# Changes to a nanobody against a DUF192 domain-containing protein

The target, a DUF192 domain-containing protein from Flavobacteriaceae: MIRKCIILSAILTISFLSSCKDDETEAPIETEEITFTKEGEATLLKPNGDTIQQIDIEIADNSYERQTGLMYRESMEDNRGMLFIYDNEAPRAFYMKNTYIPLDIIYFAADSTAVSFQKNAQPQDETSLPSGEPAQFVLELNAGLADDWNIEVGDKIDFERVD

The starting nanobody, numbered sequentially along its chain: DVQLQESGGGSVQAGGSLTLSCTASGLIFSMAPMGWYRQAPGKERELIATITSDGRPFYKDSVQGRFIITRDNTGDNTKSTVTLQMNRLKPEDTAVYYCNTFVSRGIPETWGQGTRVTVSS

Predicted starting complex, target first:
Amino acid sequence: MIRKCIILSAILTISFLSSCKDDETEAPIETEEITFTKEGEATLLKPNGDTIQQIDIEIADNSYERQTGLMYRESMEDNRGMLFIYDNEAPRAFYMKNTYIPLDIIYFAADSTAVSFQKNAQPQDETSLPSGEPAQFVLELNAGLADDWNIEVGDKIDFERVD
Amino acid sequence: DVQLQESGGGSVQAGGSLTLSCTASGLIFSMAPMGWYRQAPGKERELIATITSDGRPFYKDSVQGRFIITRDNTGDNTKSTVTLQMNRLKPEDTAVYYCNTFVSRGIPETWGQGTRVTVSS
């Protein structure tokens, strides 16, 4: 009597244990969030030297970093931006491929003077967003800030690295 | 991806003229800025002429007044066609000539085979 119950209980236990030994292969896919890393500070200035705004920046100053830019970022704080630095002054064009944050794009000449804008660039829009004028620095901000901060052609950018 | 095809190179005597053509296709930026580069033997590739999407040219001093960059914006196509008219050629203009676009991010840098220009004295 007792031996038969023990055997049946052991068999059921083994069966349940075997069913409960599923691998942990269904673990969530590991995702890496791209986070902001402060690489410098930028100050936007009126021509007379008055400060418009100071922000923390990431810096893209080689072909690898410039190629990526703000792609895949889910958001950015309004006190942050990305500054693209080139070795020469030339006509530039940006696009919003793989970019989820709506952006204002500000083009600066070699003398650090703002020369043109592409405002309210839409996420994932692959159309060309040209500088129109030669540029050597490009600042990306959240869309709307160029207007909110009253940034105009002729304004200046000053920046310092902290890395 | 971007495909670049240069043509119109050849051999010419000093003082002669050549016209180079460039077709850029696979661009998402049909209105992107374009430029011409050259690479002389043993030298780095150098940018010599650029043209904005609306047709405004910019030149390096070494070619200013001799070379004319133009583009064809008349079609609805996604291709860009750019021309470099080279006048009063000098032996120093001997190089392989390349076209490219000024896409600053999101597209890997790609070069065509170029087109050879040889200027004999």

Every structure and outcome here comes from computation, and none has been measured at the bench.

1. The first mutant changes the binder's T to L at position 52, in CDR2, and S to F at position 104, in CDR3. T52 rests against target P91, while S104 hydrogen-bonds to target Y86 and the A93 backbone and lies against Y86 and F94. The interface is predicted to be far less stable, so the starting design remains the incumbent. No reliable binding geometry emerges. Both changes replace a small hydroxyl-bearing side chain with a larger hydrophobic one, and either may crowd its site.

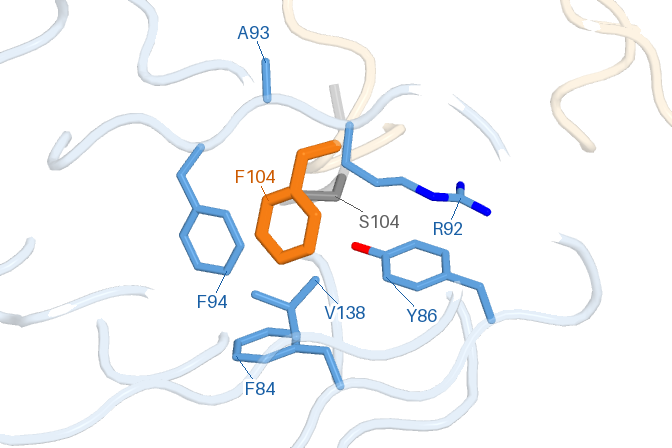
S to F at position 104 among target F84, Y86, A93 and F94, with the old side chain gray, the new one orange and target residues blue. Only one of the repeated predictions is pictured each time, with dashes for its possible hydrogen bonds; the text follows the consensus of the predictions, so the two can differ.

2. This mutant changes F to S at position 102, in CDR3. F102 leans on target A90 and shares a backbone hydrogen bond with A93. With serine installed, the nanobody is expected to be a much inferior binder, and the incumbent stays. The model cannot place the mutant with confidence. Serine could still make the backbone bond, so the lost nonpolar bulk is the likelier cause.

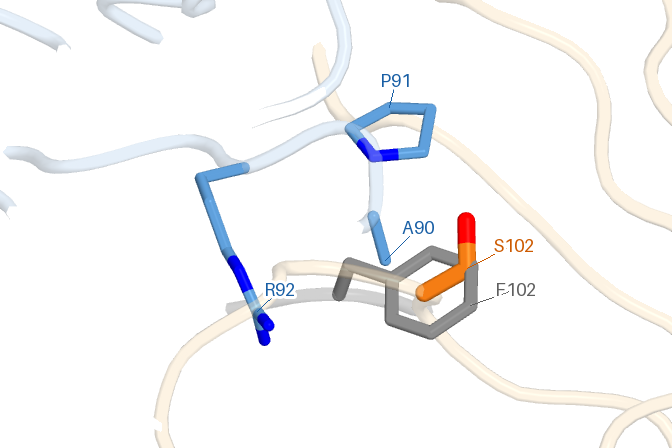
F to S at position 102, overlaid on the earlier design's pose, beside target A90, P91 and R92.

3. Two CDR3 changes come together: F to L at position 102 and V to F at position 103. F102 contacts target A90 and A93, whereas V103 only grazes A93. The pair boosts predicted affinity, and this mutant becomes the incumbent. L102 keeps the A90 contact but not the backbone bond, and F103 spreads across target A93, F94, Y95 and S128. The ring plausibly covers surface that valine cannot reach, although neither change is tested alone.

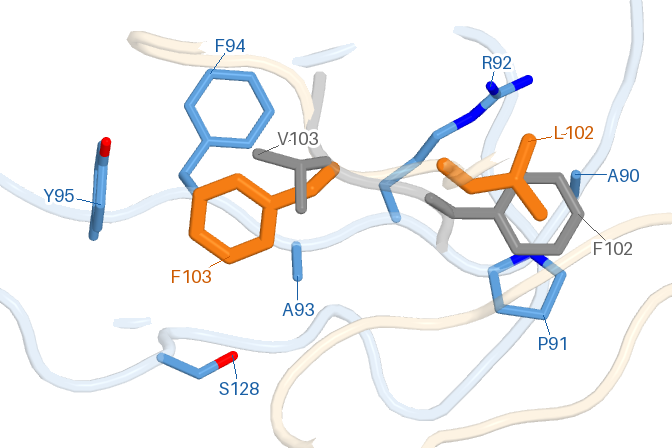
F to L at position 102 and V to F at position 103, with target A90, P91, A93, F94, Y95 and S128.

4. Here T to L at position 52 accompanies S to H at position 104. T52 touches target P91, and S104 sits against target F94 while bonding to Y86 and the A93 backbone. The modelled interface is much less stable, and the incumbent holds. The mutant has no dependable pose. Histidine is polar but may be too large here; leucine, shared with the first mutant, is an equally good suspect.

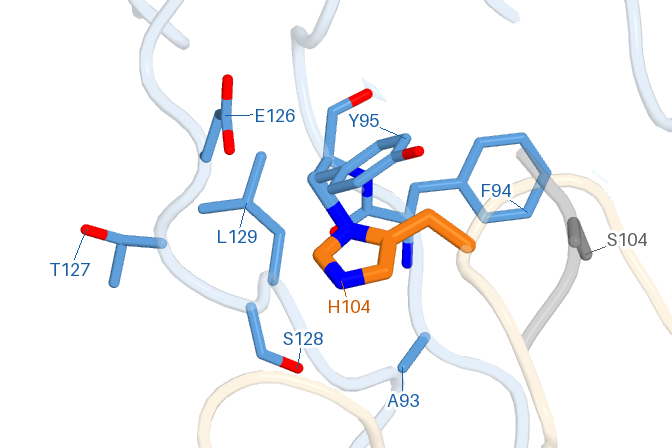
S to H at position 104, near target A93, F94, Y95 and S128.

5. The changes are T to V at position 52 and I to W at position 107, in CDR3. T52 meets target P91, and I107 just brushes target Q67. The prediction is for a far poorer binder, so neither is kept. How the mutant would sit is uncertain. Valine nearly matches threonine in shape but lacks its hydroxyl, while tryptophan adds considerable bulk near a target helix. Either could be responsible.

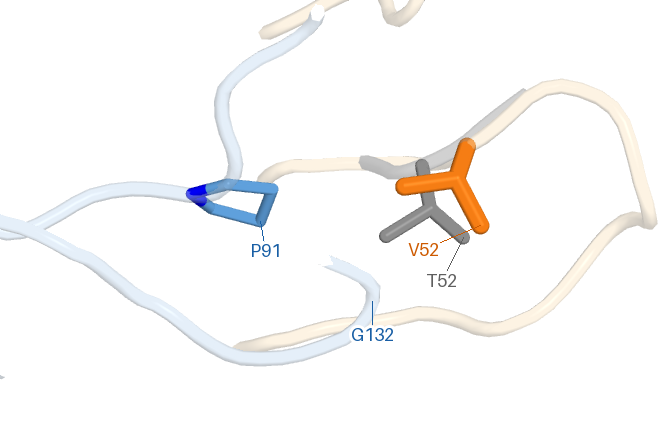
T to V at position 52, beside target P91 and G132.

6. This mutant has F to Y at position 58, in CDR2, and F to R at position 103. F58 lies against target P91 and P134, and F103 covers target A93, F94, Y95 and S128. The changes severely compromise predicted affinity and are dropped. No trustworthy arrangement of the complex is found. Putting a charge on a largely nonpolar patch seems costly, but the added hydroxyl at 58 cannot be cleared.

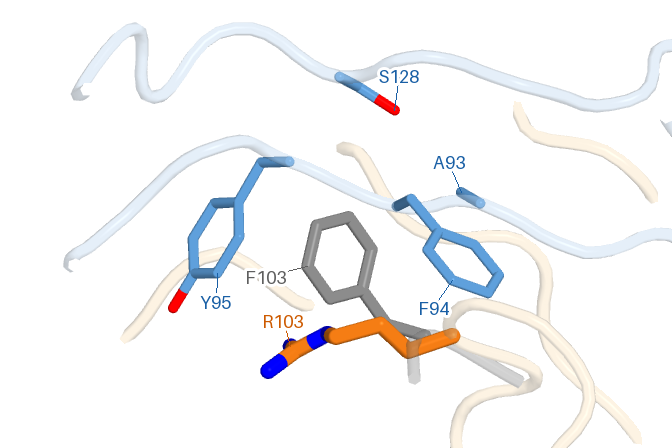
F to R at position 103, overlaid on the earlier design's pose, with target A93, F94, Y95 and S128.

7. Next come R to F at position 56, in CDR2, and G to A at position 106, in CDR3. R56 forms a salt bridge with target E133 and a hydrogen bond to the G132 backbone; G106 bonds backbone to backbone with target Q67. The computed interface is far less stable, leaving the incumbent in place. The mutant's placement is unresolved. Phenylalanine can supply neither of arginine's polar interactions, a plausible cause, though alanine might also disturb the loop.

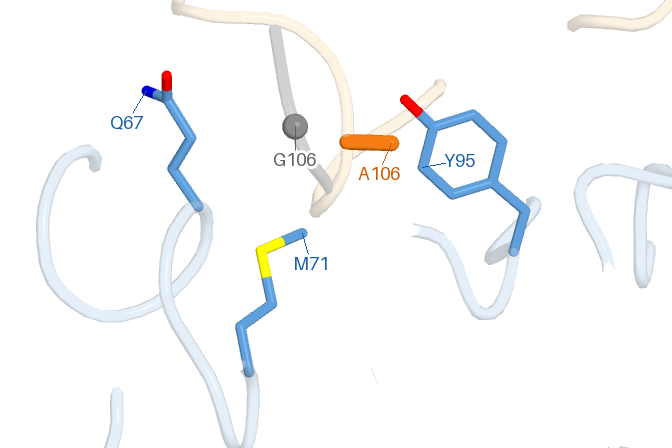
G to A at position 106, near target Q67, M71 and Y95.

8. This mutant changes S to N at position 104 and R to Y at position 105, both in CDR3. S104 contacts target Y86, A93 and F94, while R105 lies along target M71 and F94 and forms a salt bridge with E140. The result is expected to be a superior binder and becomes the incumbent. N104 only skims target R66, Q67 and Y86, but Y105 nestles among M71, F84, F94 and Y95. Aromatic packing may outweigh the lost salt bridge, though the two changes cannot be separated.

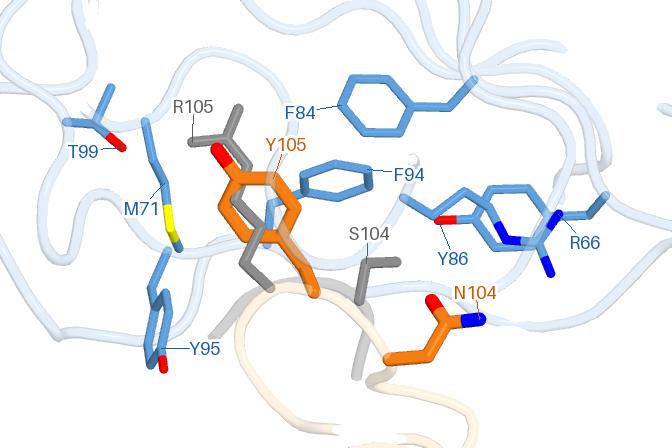
S to N at position 104 and R to Y at position 105, among target R66, M71, F84, Y86, F94 and Y95.

9. The single change is I to G at position 107, where isoleucine makes only glancing contact with target Q67. It raises predicted affinity and is carried forward. Glycine hardly touches Q67 either, but its neighbours shift. Binder N104 gains hydrogen bonds to the backbones of target R66 and A93, and F103 settles against target S128, while Y105 loses target M71, F84 and F94. The benefit seems indirect, with glycine's flexibility perhaps letting CDR3 reseat itself.

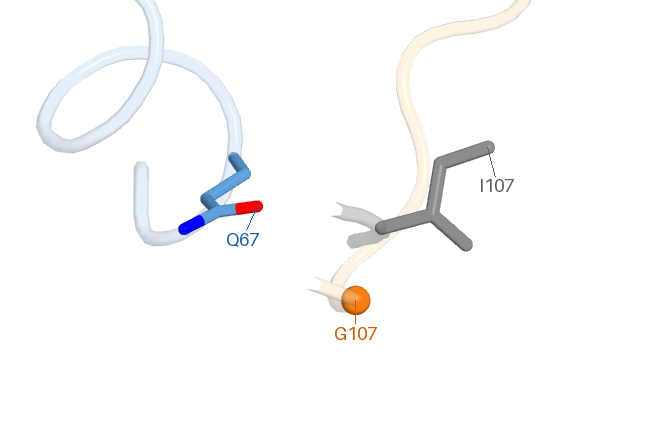
I to G at position 107, beside target Q67.

10. This mutant changes L to Y at position 102, where leucine now rests on target A90 and P91. The interface is predicted to be much less stable, and leucine stays. The model settles on no convincing pose. Since phenylalanine is accommodated here in the starting design, the trouble may be tyrosine's hydroxyl, or a ring may no longer fit the altered CDR3.

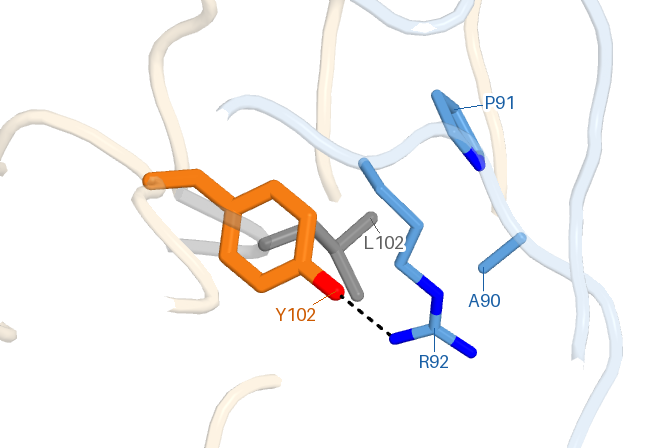
L to Y at position 102, with target A90, P91 and R92.

11. The changes are L to I at position 27, in CDR1, and N to Y at position 104. L27 has no lasting target contact; N104 bonds to the backbones of target R66 and A93 and touches F94. The mutant is expected to bind far less well and is set aside. I27 also stays clear of the target. Y104 touches target R66, Q67, F94 and Y95 and hydrogen-bonds with Q67, Y86 and A93, while binder Y105 gains R66 and Q67. These richer contacts do not explain the decline, though the bond to R66 is gone.

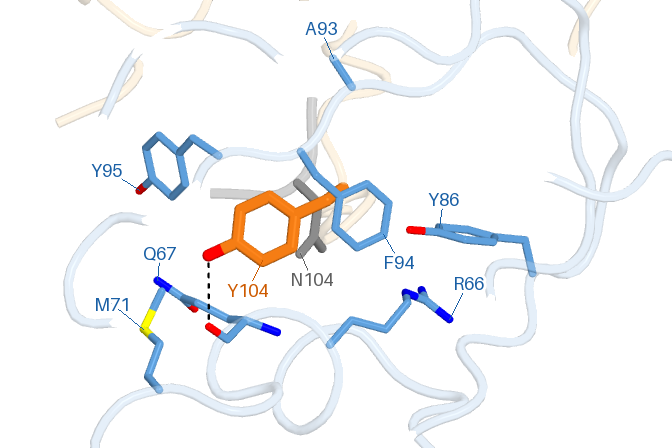
N to Y at position 104, among target R66, Q67, Y86, A93, F94 and Y95.

12. Here T to I at position 50, in CDR2, joins F to I at position 103. T50 presses on target P91, and F103 spans target A93, F94, Y95 and S128. The changes sharply reduce predicted affinity, and the incumbent stands. No pose is well supported. Isoleucine may be too bulky at 50, too short and branched at 103, or both.

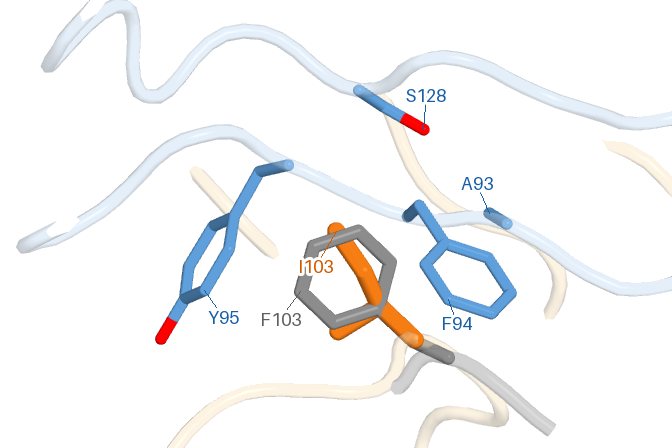
F to I at position 103, with target A93, F94, Y95 and S128.

13. This mutant changes F to L at position 103 and N to S at position 104. F103 covers the target patch around F94 and Y95, and N104 engages target R66, A93 and F94. The modelled interface is far less stable, so both changes are discarded. L103 reaches the same residues as phenylalanine, but S104 retains only the A93 backbone bond, and binder L102 leaves target A90. Serine, the original residue, may be too short to reach R66, and leucine may fit less snugly than a ring.

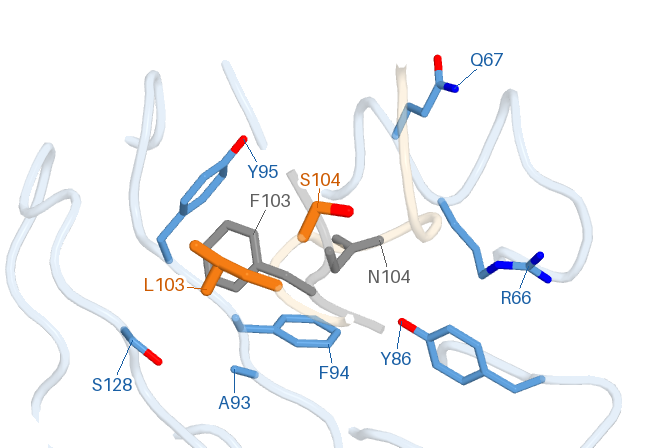
F to L at position 103 and N to S at position 104, with target R66, A93, F94, Y95 and S128.

14. Now T to P at position 50 accompanies F to I at position 103. T50 touches target P91, and F103 lies over target A93, F94, Y95 and S128. The prediction is for an inferior binder, and the incumbent remains. P50 preserves the P91 contact, but I103 reaches only A93. Binder L102 also loses target A90, and binder E109 its hydrogen bond to target S63. The reduced coverage probably contributes. With I103 common to both, the milder decline than in mutant 12 suggests proline is better tolerated than isoleucine at 50.

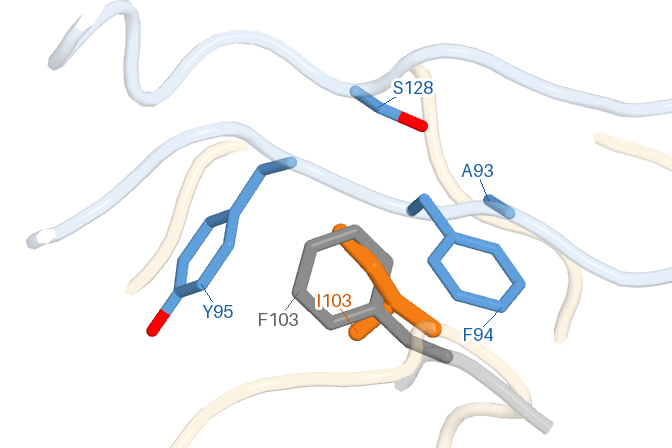
F to I at position 103, beside target A93, F94, Y95 and S128.

15. The changes are R to Y at position 56 and L to S at position 102. R56 engages target G132 and E133, and L102 rests on target A90 and P91. Together they greatly weaken predicted affinity, and neither is retained. The binding geometry is unclear. Serine at 102 is already damaging alone in mutant 2, so the cost of losing the salt bridge cannot be judged here.

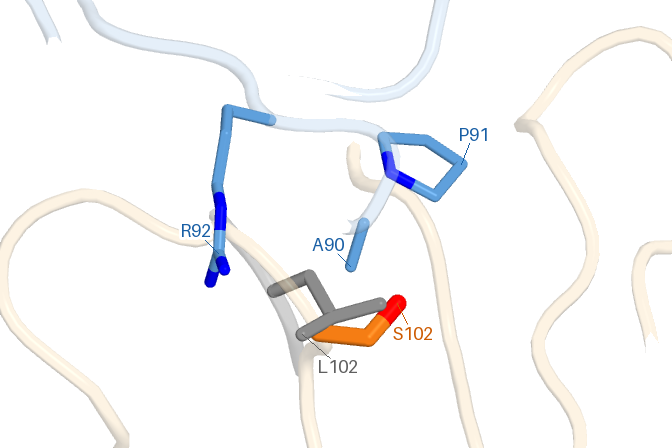
L to S at position 102, overlaid on the earlier design's pose, near target A90, P91 and R92.

16. This mutant changes M to S at position 31, in CDR1, and G to Y at position 106. M31 touches target S128 and hydrogen-bonds to it through its own backbone; G106 lightly skirts target Q67, M71 and Y95. The computed interface is more stable, making this the incumbent. S31 keeps the backbone bond, while Y106 lies against Q67 and M71 and bonds through its backbone to Y95. Binder N104 gains packing with target R66, and E109 loses its bond to target S63. Tyrosine plausibly fills vacant space, though serine may share the credit.

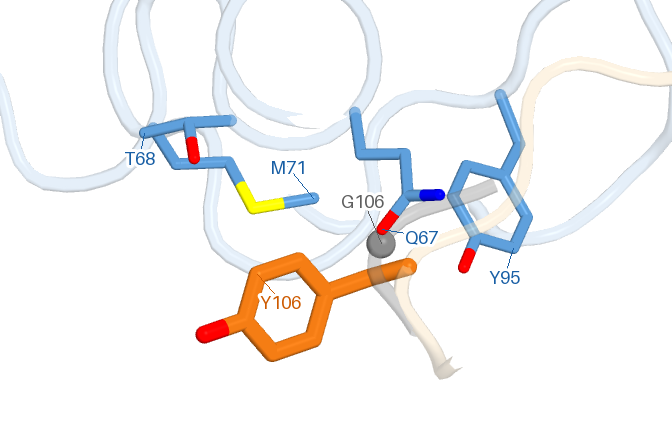
G to Y at position 106, with target Q67, T68, M71 and Y95.

17. The single change is N to D at position 104. N104 lies against target R66 and F94 and bonds to the backbones of R66 and A93. With aspartate installed, the nanobody is expected to bind much less well, so asparagine stays. D104 trades those contacts for packing and a hydrogen bond with target Y86, and binder L102 slips off target P91. Aspartate matches asparagine in size, but its charged side chain cannot donate a hydrogen bond to a backbone carbonyl, which may explain the loss.

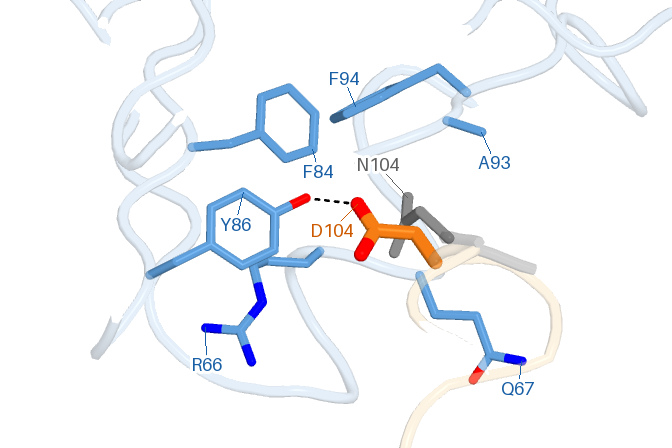
N to D at position 104, among target R66, Q67, Y86, A93 and F94.

18. This mutant changes F to M at position 58 and L to E at position 102. F58 contacts target P91 and P134, and L102 contacts target A90 and P91. The pair heavily compromises predicted affinity, and the incumbent is unchanged. The model offers no firm placement. A carboxylate against alanine and proline is a likely cause, consistent with the other polar residues tried at 102, although losing the ring at 58 may also matter.

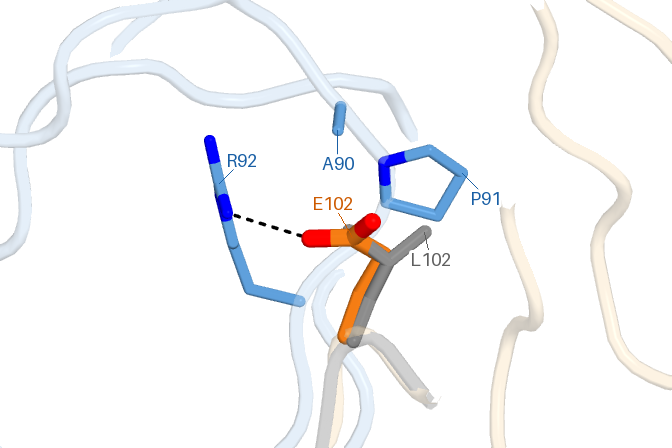
L to E at position 102, beside target A90, P91 and R92.

The best design overall is mutant 16, which carries S31, L102, F103, N104, Y105, Y106 and G107. It has a confidently modelled interface and is predicted to bind far better than the starting nanobody.

Its sequence: DVQLQESGGGSVQAGGSLTLSCTASGLIFSSAPMGWYRQAPGKERELIATITSDGRPFYKDSVQGRFIITRDNTGDNTKSTVTLQMNRLKPEDTAVYYCNTLFNYYGPETWGQGTRVTVSS

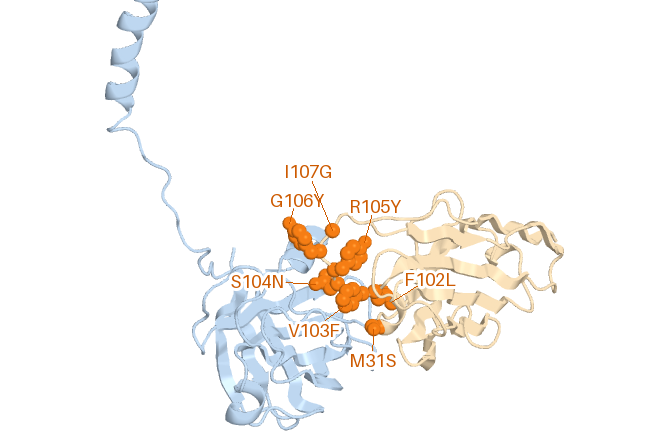
The whole final complex, with the target pale blue, the binder pale orange and the side chains that differ from the start as orange spheres.

Against this target, the predictions favor a binder that surrounds the loop from A90 to Y95. Binder P33, T50, T52 and F58 cluster on target P91, with R56 pairing with target E133 alongside. No mutant that alters 50, 52, 56 or 58 is predicted to improve, so those residues are best kept, though each is only changed together with another position.

In CDR3, the predictions favor a hydrophobic residue such as leucine at 102 against target A90 and P91, and phenylalanine at 103 across target A93, F94, Y95 and S128. Position 104 appears to need a compact, neutral hydrogen-bond donor such as asparagine, facing the target R66 backbone. Tyrosines at 105 and 106 suit the surface around target Y95, Q67 and M71, and glycine at 107 seems to help the loop settle while its backbone bonds to Q67. The clearest things to avoid are polar side chains at 102 and aspartate at 104. On evidence from paired changes only, the predictions also disfavor giving up the ring at 103 or introducing one at 104.